Side-chain swaps in an antibody Fv against a bacterial target

The surface our binder covers is made of helices and adjoining loops, rich in lysine and arginine, with glutamates and hydrophobic side chains among them. It belongs to a bacterial carboxymuconolactone decarboxylase-like domain-containing protein. Every structure and outcome here is a computed prediction, untested by experiment.

Target sequence: MKKKLPSRYEKFRKDFPAVMDAYEKLGKNCIGAGPLSKKECALVKLGIAVGAGHEGAVHAHTRRALEAGIKPSEIKHAVLMATTTIGFPRMMAALSWADDVLCKCECGCDSKK

Starting Fv: VH: QVQLQQSRAELARPGASVKMSCKASGYSLDDARIQWVKQRPGQALEWIGYIDAWDGETKNNQKFKDKATLTADKSSSTAYMQLSSLTSDDSAVYYCARRYELDIYWGQGTTLTVSS VL: DIVLTQSPAILSVTPGDSVSLSCRASQSIGEDLHWYQQRSHESPRLLITYASIRASGIPSRFSGNGSGTDFTLNINSVETEDFGMYFCQQDHNDIATFGGGTKLEIK

Co-folded model of the target and the binder:
Amino acid sequence: MKKKLPSRYEKFRKDFPAVMDAYEKLGKNCIGAGPLSKKECALVKLGIAVGAGHEGAVHAHTRRALEAGIKPSEIKHAVLMATTTIGFPRMMAALSWADDVLCKCECGCDSKK
Amino acid sequence: QVQLQQSRAELARPGASVKMSCKASGYSLDDARIQWVKQRPGQALEWIGYIDAWDGETKNNQKFKDKATLTADKSSSTAYMQLSSLTSDDSAVYYCARRYELDIYWGQGTTLTVSS
Amino acid sequence: DIVLTQSPAILSVTPGDSVSLSCRASQSIGEDLHWYQQRSHESPRLLITYASIRASGIPSRFSGNGSGTDFTLNINSVETEDFGMYFCQQDHNDIATFGGGTKLEIK
């Protein structure tokens, strides 16, 4: 998160912690239910968020991917994979959302619109 | 803001065990990999291993495989490292660290002194 | 294990000098190279992650470049607070290693 202001996702977590706790537990059980590695699951969930066009979800899954050891270039590659499935304009929108997380402390990233 | 607060300095005898802690605040530990690093006085940093708080997976430097045991308690947002069969070579500062986005945050270090 | 060799071991400079610190990996690690500063009696501080990305709050006089096996940390116009130890670290396959360090000291 580049901005100090809470995202709608972070506000929802603060307002409804029990709901978010239950939701996160379900997500963890899904990740643990099969043979995919934690990194493979993180990339799959990022791709789903990109395809669904959910800005907050793309932010969240970009953060989780980084924390799982997935490199910024691999995250961008995963976003690019959506191009031939959801189209170039929607992929570019998702790339901009991933860049909100990936492009910290570099003025150039924020100034390009 | 991520903060990692480590337990206080330890003094131990050779052959004993010690368990030190690393408590996270600001963000949940549930999904984090907590790294552990050793530094003897005046020497380089030495990676011990990590624990993934998500599933308890650990990976260790082979040198520390029988020396260090890594655990985590999600409910208290605390990671632990137990050092066993202590010798004077284990006297060092031990750090925990974690990544958040593109940054890496370090604890303040726990000093272990092993003396007869 | 992937060995990181830092050179020089000691670099003596005057404030205002520009310097380059080298880190060489024993095999390709892509861009999975991170640079830390450690002042006396302090925890390490991340300067550069993924070879070239400055961490939050790091002055622009610090920059990094390289990929594969050869990496460089550049410090333009060294300031008095920059003296101390510099370490490189890789985590290419989730197994991390550190270089031996370069001491940046006042001439």

Numbering is sequential along each chain. Binder residues carry the label VH or VL, and all others belong to the target. Each step is compared with the parent sequence, the best design so far.

Problem: VH D30, in CDR-H1, forms a salt bridge with target K28. Estimate whether VH D30N improves, impairs or maintains binding.

Solution: It likely improves binding, and the swap joins the parent sequence. The asparagine only grazes Y9 and R13, but the pose shifts: VH W54 gains a backbone hydrogen bond to K28, and VH D55 pairs with K38. The benefit may come from this resettling.

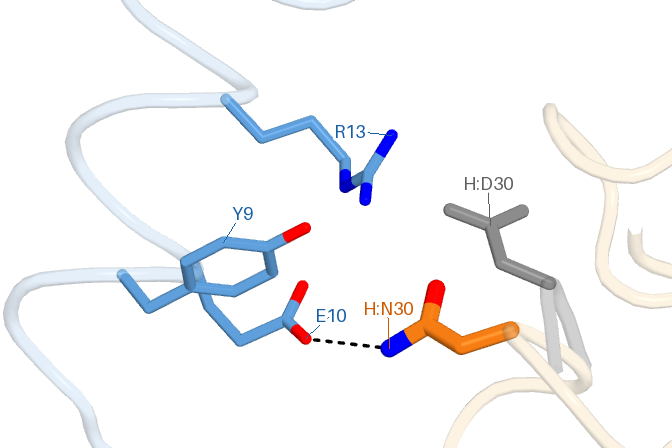
VH D30N near target Y9, E10 and R13, with the old binder laid onto the new pose, the old side chain gray, the new one orange and target residues blue. Only one of the repeated predictions is pictured each time, with dashes for its possible hydrogen bonds; a bond that most other predictions lack is treated as absent in the text.

Problem: VH E57, in CDR-H2, pairs with K38. Does VH E57D make the binder stick better?

Solution: No, predicted binding stays roughly where it was, so the parent stands. Aspartate keeps the bridge and packs against K38, suggesting that either acid can reach.

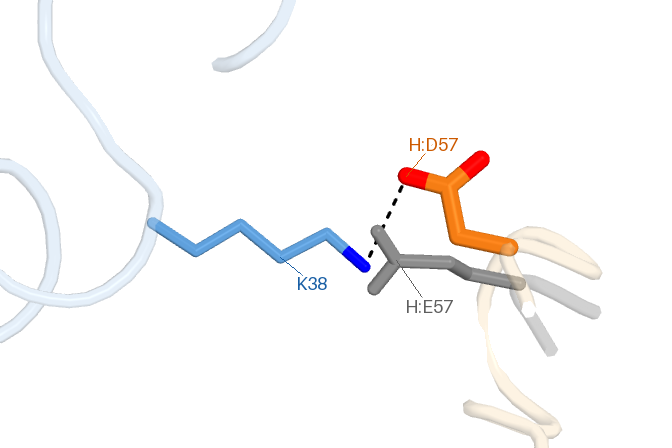
VH E57D beside target K38.

Problem: VH D31, in CDR-H1, lies against R64 and forms a salt bridge with it. What happens to binding with VH D31M?

Solution: It is predicted to stay put, and we keep aspartate. Methionine retains the packing without the charge, so the bridge seems dispensable.

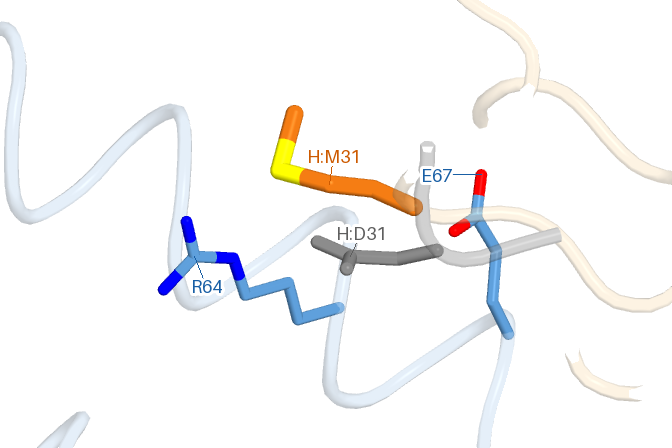
VH D31M with target R64 and E67.

Problem: VL I53, in CDR-L2, just brushes P72. Estimate the effect of VL I53Y.

Solution: Binding likely improves, and tyrosine is carried forward. It packs against P72 and K104. The larger ring probably covers surface that isoleucine cannot reach, although some VH packing is lost.

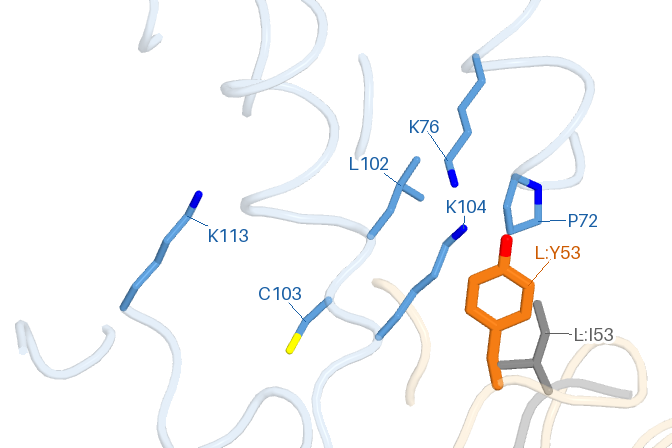
VL I53Y among target residues including P72, K76 and K104.

Problem: VH S28, in CDR-H1, rests against R13. Would VH S28T tighten binding?

Solution: No, the prediction is about the same, and serine stays. Threonine makes only glancing contact with E10, so the packing on R13 apparently matters little.

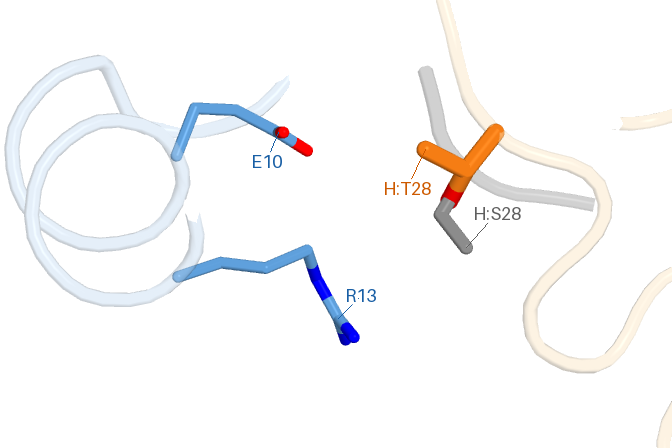
VH S28T near target E10 and R13.

Problem: VL R54, in CDR-L2, skims C105 and E106. Suppose we introduce VL R54H: what happens?

Solution: Predicted binding holds level, and the parent is unchanged. The pose shifts and histidine finds no lasting partner, but arginine probably had little to lose.

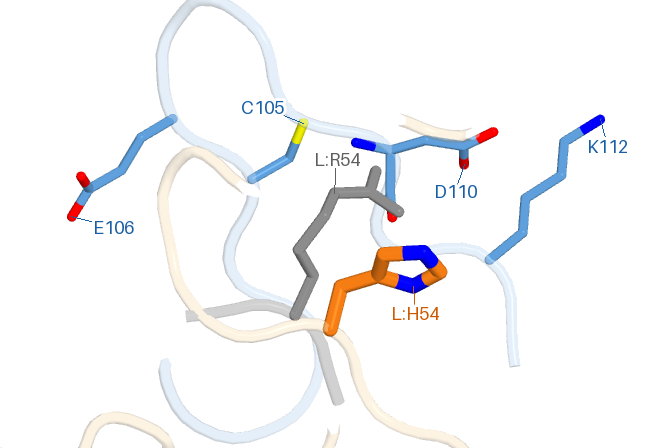
VL R54H near target C105, E106, D110 and K112.

Problem: VH E101, in CDR-H3, forms salt bridges with K4 and R63 and packs against R63 and V101. Estimate how VH E101Q affects binding.

Solution: It likely impairs binding, so glutamate stays. Glutamine keeps only the packing on R63. The pose moves, and bridges to R64 and K38 break too. With the shape nearly unchanged, the missing charge is the probable cause.

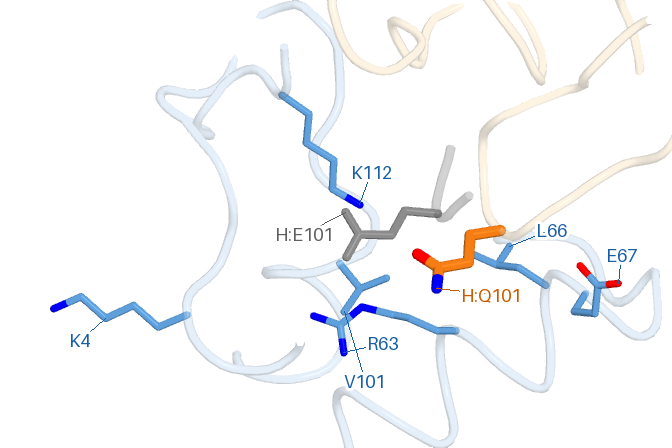
VH E101Q among target residues including K4, R63 and V101.

Problem: VH D55, in CDR-H2, pairs with K38. Does VH D55E give a firmer hold?

Solution: No, predicted binding is worse, and the swap is dropped. Glutamate makes no stable contact, and VH E57 also loses its bridge to K38. An extra methylene seems to misplace the charge in this cluster of acids.

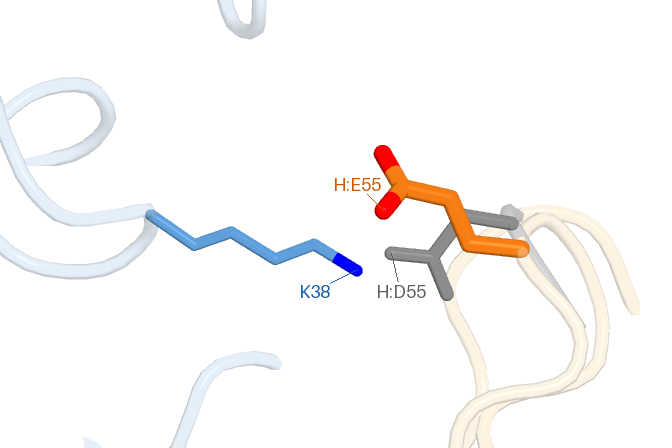
VH D55E with target K38.

Problem: VL D94, in CDR-L3, forms a salt bridge with K39. What follows from VL D94E?

Solution: Predicted binding decreases, so we retain aspartate. The longer acid loses K39 and gains no other partner, suggesting that this bridge depends on length as well as charge.

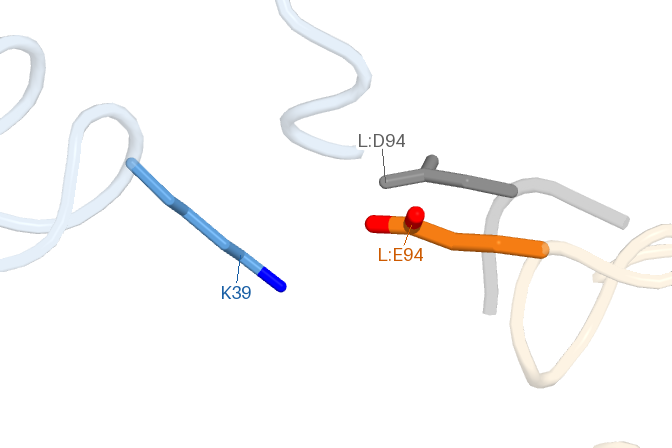
VL D94E with target K39.

Problem: VH R33, in CDR-H1, lightly touches E67, A68 and G69. Estimate whether VH R33K helps, hurts or changes nothing.

Solution: It likely hurts, and arginine stays. Lysine has no persistent contact, the pose shifts, and bridges to R64 and K38 disappear. Arginine's flat guanidinium group, with its several hydrogen-bond donors, may steady the interface in a way charge alone cannot.

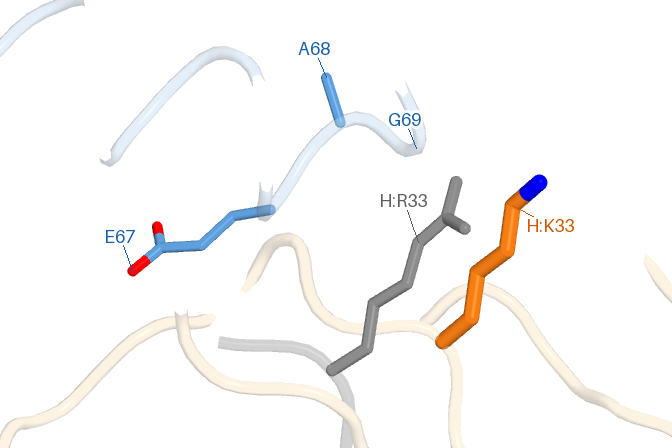
VH R33K near target E67, A68 and G69.

Problem: Return to VH D55 and its bridge to K38. Does VH D55Y make the binder stick better?

Solution: No, binding is predicted to worsen, and the parent stands. Tyrosine packs on K28, I31 and K38, but in the shifted pose VH W54 loses I31 and K38. The ring seems to displace its neighbor while giving up a salt bridge.

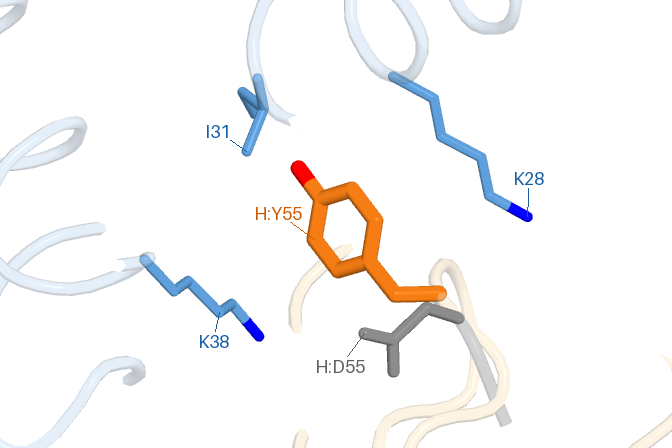
VH D55Y with target K28, I31 and K38.

Problem: Consider again VH R33, at the edge of E67, A68 and G69. What happens with VH R33E?

Solution: Predicted binding falls sharply, and the swap is discarded. No reliable pose emerges, so contacts cannot tell us why. Plausibly, losing the guanidinium is compounded by placing an acid near E67.

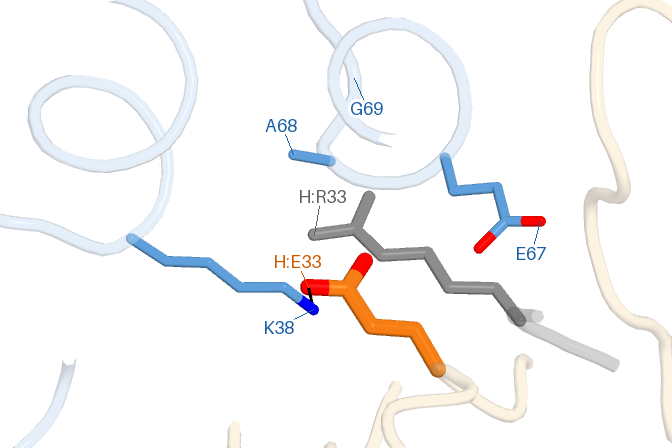
VH R33E with target K38, E67, A68 and G69.

Problem: VL S56, in CDR-L2, scarcely reaches G108. Estimate the effect of VL S56Y.

Solution: It likely impairs binding, so serine remains. Tyrosine packs against M1 and the pose shifts, but the contacts do not explain the decline.

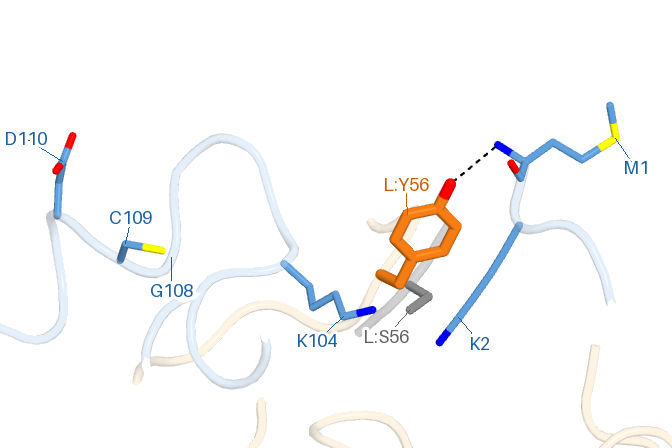
VL S56Y near target residues including M1 and G108.

Problem: VH D31 still forms its salt bridge with R64. Would VH D31N strengthen binding?

Solution: Yes, predicted binding improves, and asparagine enters the parent sequence. It only brushes R64 and E67, while VH R33 now packs on A68, and VL E31 packs on K71 and hydrogen-bonds to S73. Since methionine also removes the charge without a gain, a small polar amide may be what lets these contacts settle.

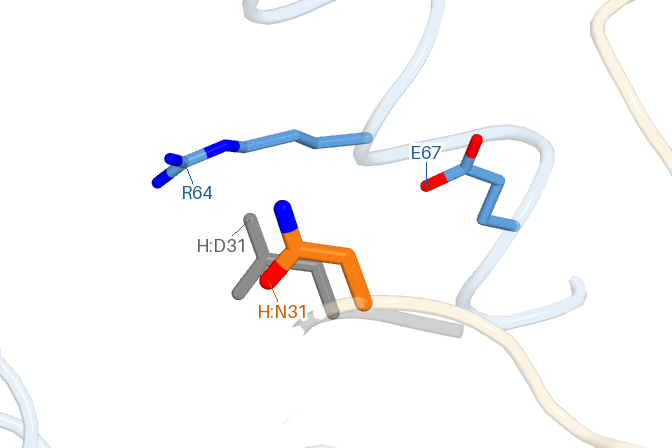
VH D31N with target R64 and E67.

Problem: VL G30, in CDR-L1, has no consistent contact with the target. Suppose we make VL G30E: what happens?

Solution: Predicted binding increases, and we carry the swap forward. Glutamate packs against K71 and forms a salt bridge, probably completing an acidic patch with VL E31 and VL D32. In the framework, VH K74 also gains a bridge to E24.

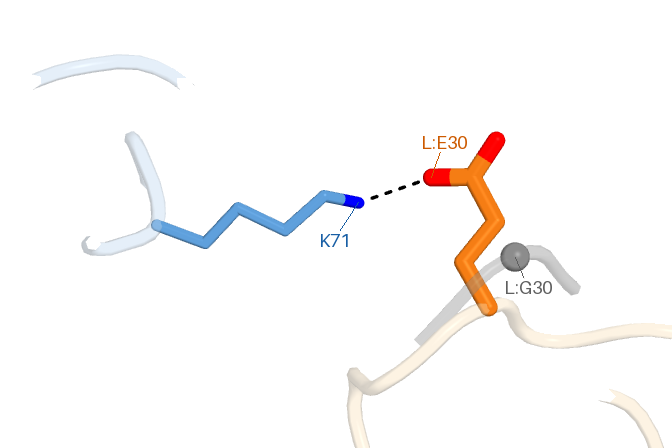
VL G30E with target K71.

Problem: VH R99, in CDR-H3, packs against L66. Estimate what VH R99Y does to binding.

Solution: It likely impairs binding severely, so arginine stays. Tyrosine merely grazes E67, and both VH W54 and VH K74 lose E24. A rigid ring may be unable to lie along L66 as the long, flexible arginine does.

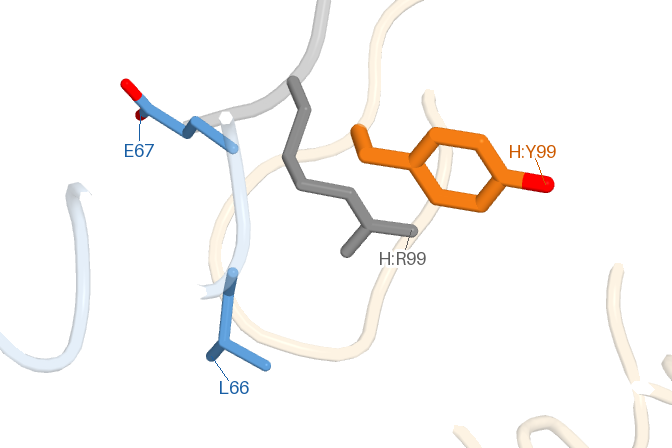
VH R99Y near target L66 and E67.

Problem: VL E31, in CDR-L1, packs on K71 and hydrogen-bonds to S73. Does VL E31G improve the grip?

Solution: No, predicted binding is worse, and the parent stands. Glycine hardly meets K71, the bond to S73 is gone, and VL D32 stops packing on K71. The glutamate appears to support its neighbor's contact as well as making its own.

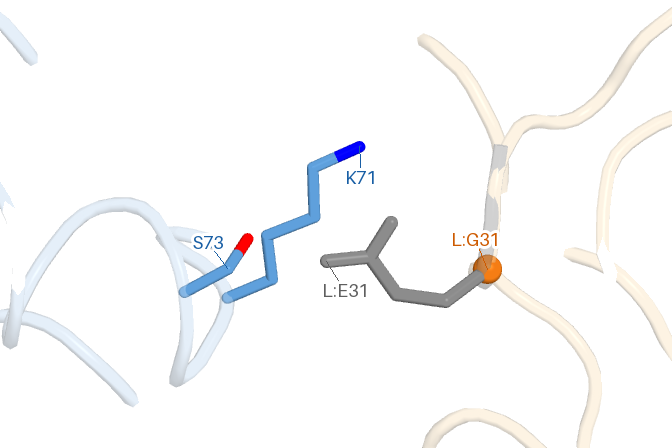
VL E31G with target K71 and S73.

Problem: VH Y100, in CDR-H3, lies against R63. What happens with VH Y100P?

Solution: Predicted binding drops steeply, and tyrosine is retained. Proline makes no lasting contact, and the binder takes a different pose. Losing the aromatic ring and constraining the loop's backbone could both contribute.

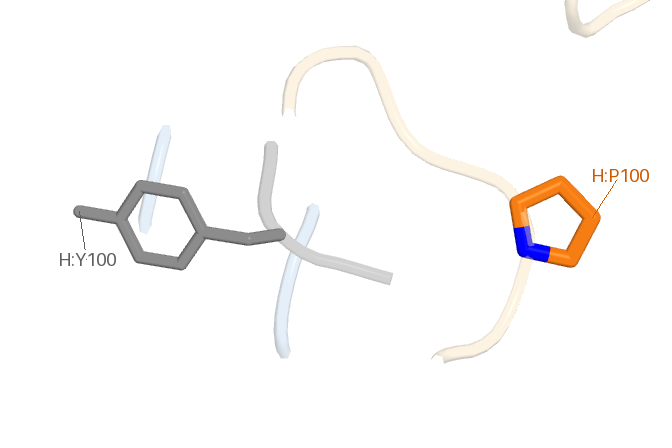
VH Y100P, with the old binder laid onto the new pose and no target residue close enough to draw.

The best design combines VH D30N/D31N with VL G30E/I53Y. Its predicted binding is far better than that of the starting Fv, though the modelled interface is only moderately confident.

Final Fv: VH: QVQLQQSRAELARPGASVKMSCKASGYSLNNARIQWVKQRPGQALEWIGYIDAWDGETKNNQKFKDKATLTADKSSSTAYMQLSSLTSDDSAVYYCARRYELDIYWGQGTTLTVSS VL: DIVLTQSPAILSVTPGDSVSLSCRASQSIEEDLHWYQQRSHESPRLLITYASYRASGIPSRFSGNGSGTDFTLNINSVETEDFGMYFCQQDHNDIATFGGGTKLEIK

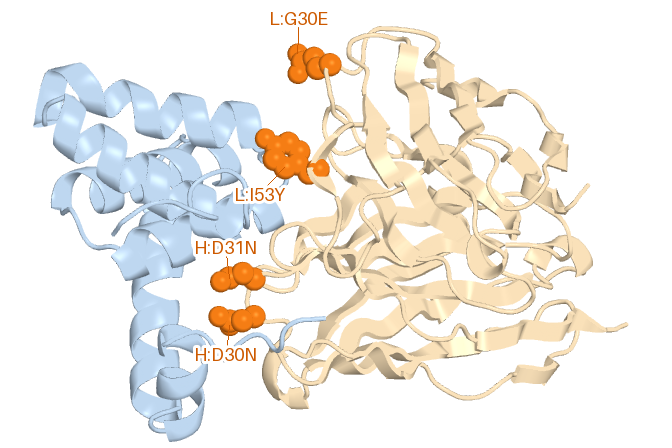
The whole final complex, with the target pale blue, the binder pale orange and side chains that differ from the start as orange spheres.

What, then, does this target want? The predictions favor well-placed acids facing its basic residues: VH D52, VH D55 and VH E57 around K38, VL D94 at K39, VH E101 at R63, and VL E30, VL E31 and VL D32 around K71. At VH 30 and VH 31, however, they favor neutral asparagine over aspartate.

They also favor arginine at VH 33, by the backbone of A68, and at VH 99, along L66, with tyrosine at VH 100 against R63 and at VL 53 against P72. VH W54 on K28 and I31, VH L102 on L66 and L102, VH R98 at E67 and VL Y50 on K71 and P72 round out the modelled interface, though no step tests them.

The predictions argue against lengthening the aspartates at VH 55 and VL 94, neutralizing VH E101, trimming VL E31 to glycine, or putting proline at VH 100. They also disfavor lysine and especially glutamate at VH 33, and tyrosine at VH 55, VH 99 or VL 56. On this surface, a side chain's reach and shape seem to count as much as its charge.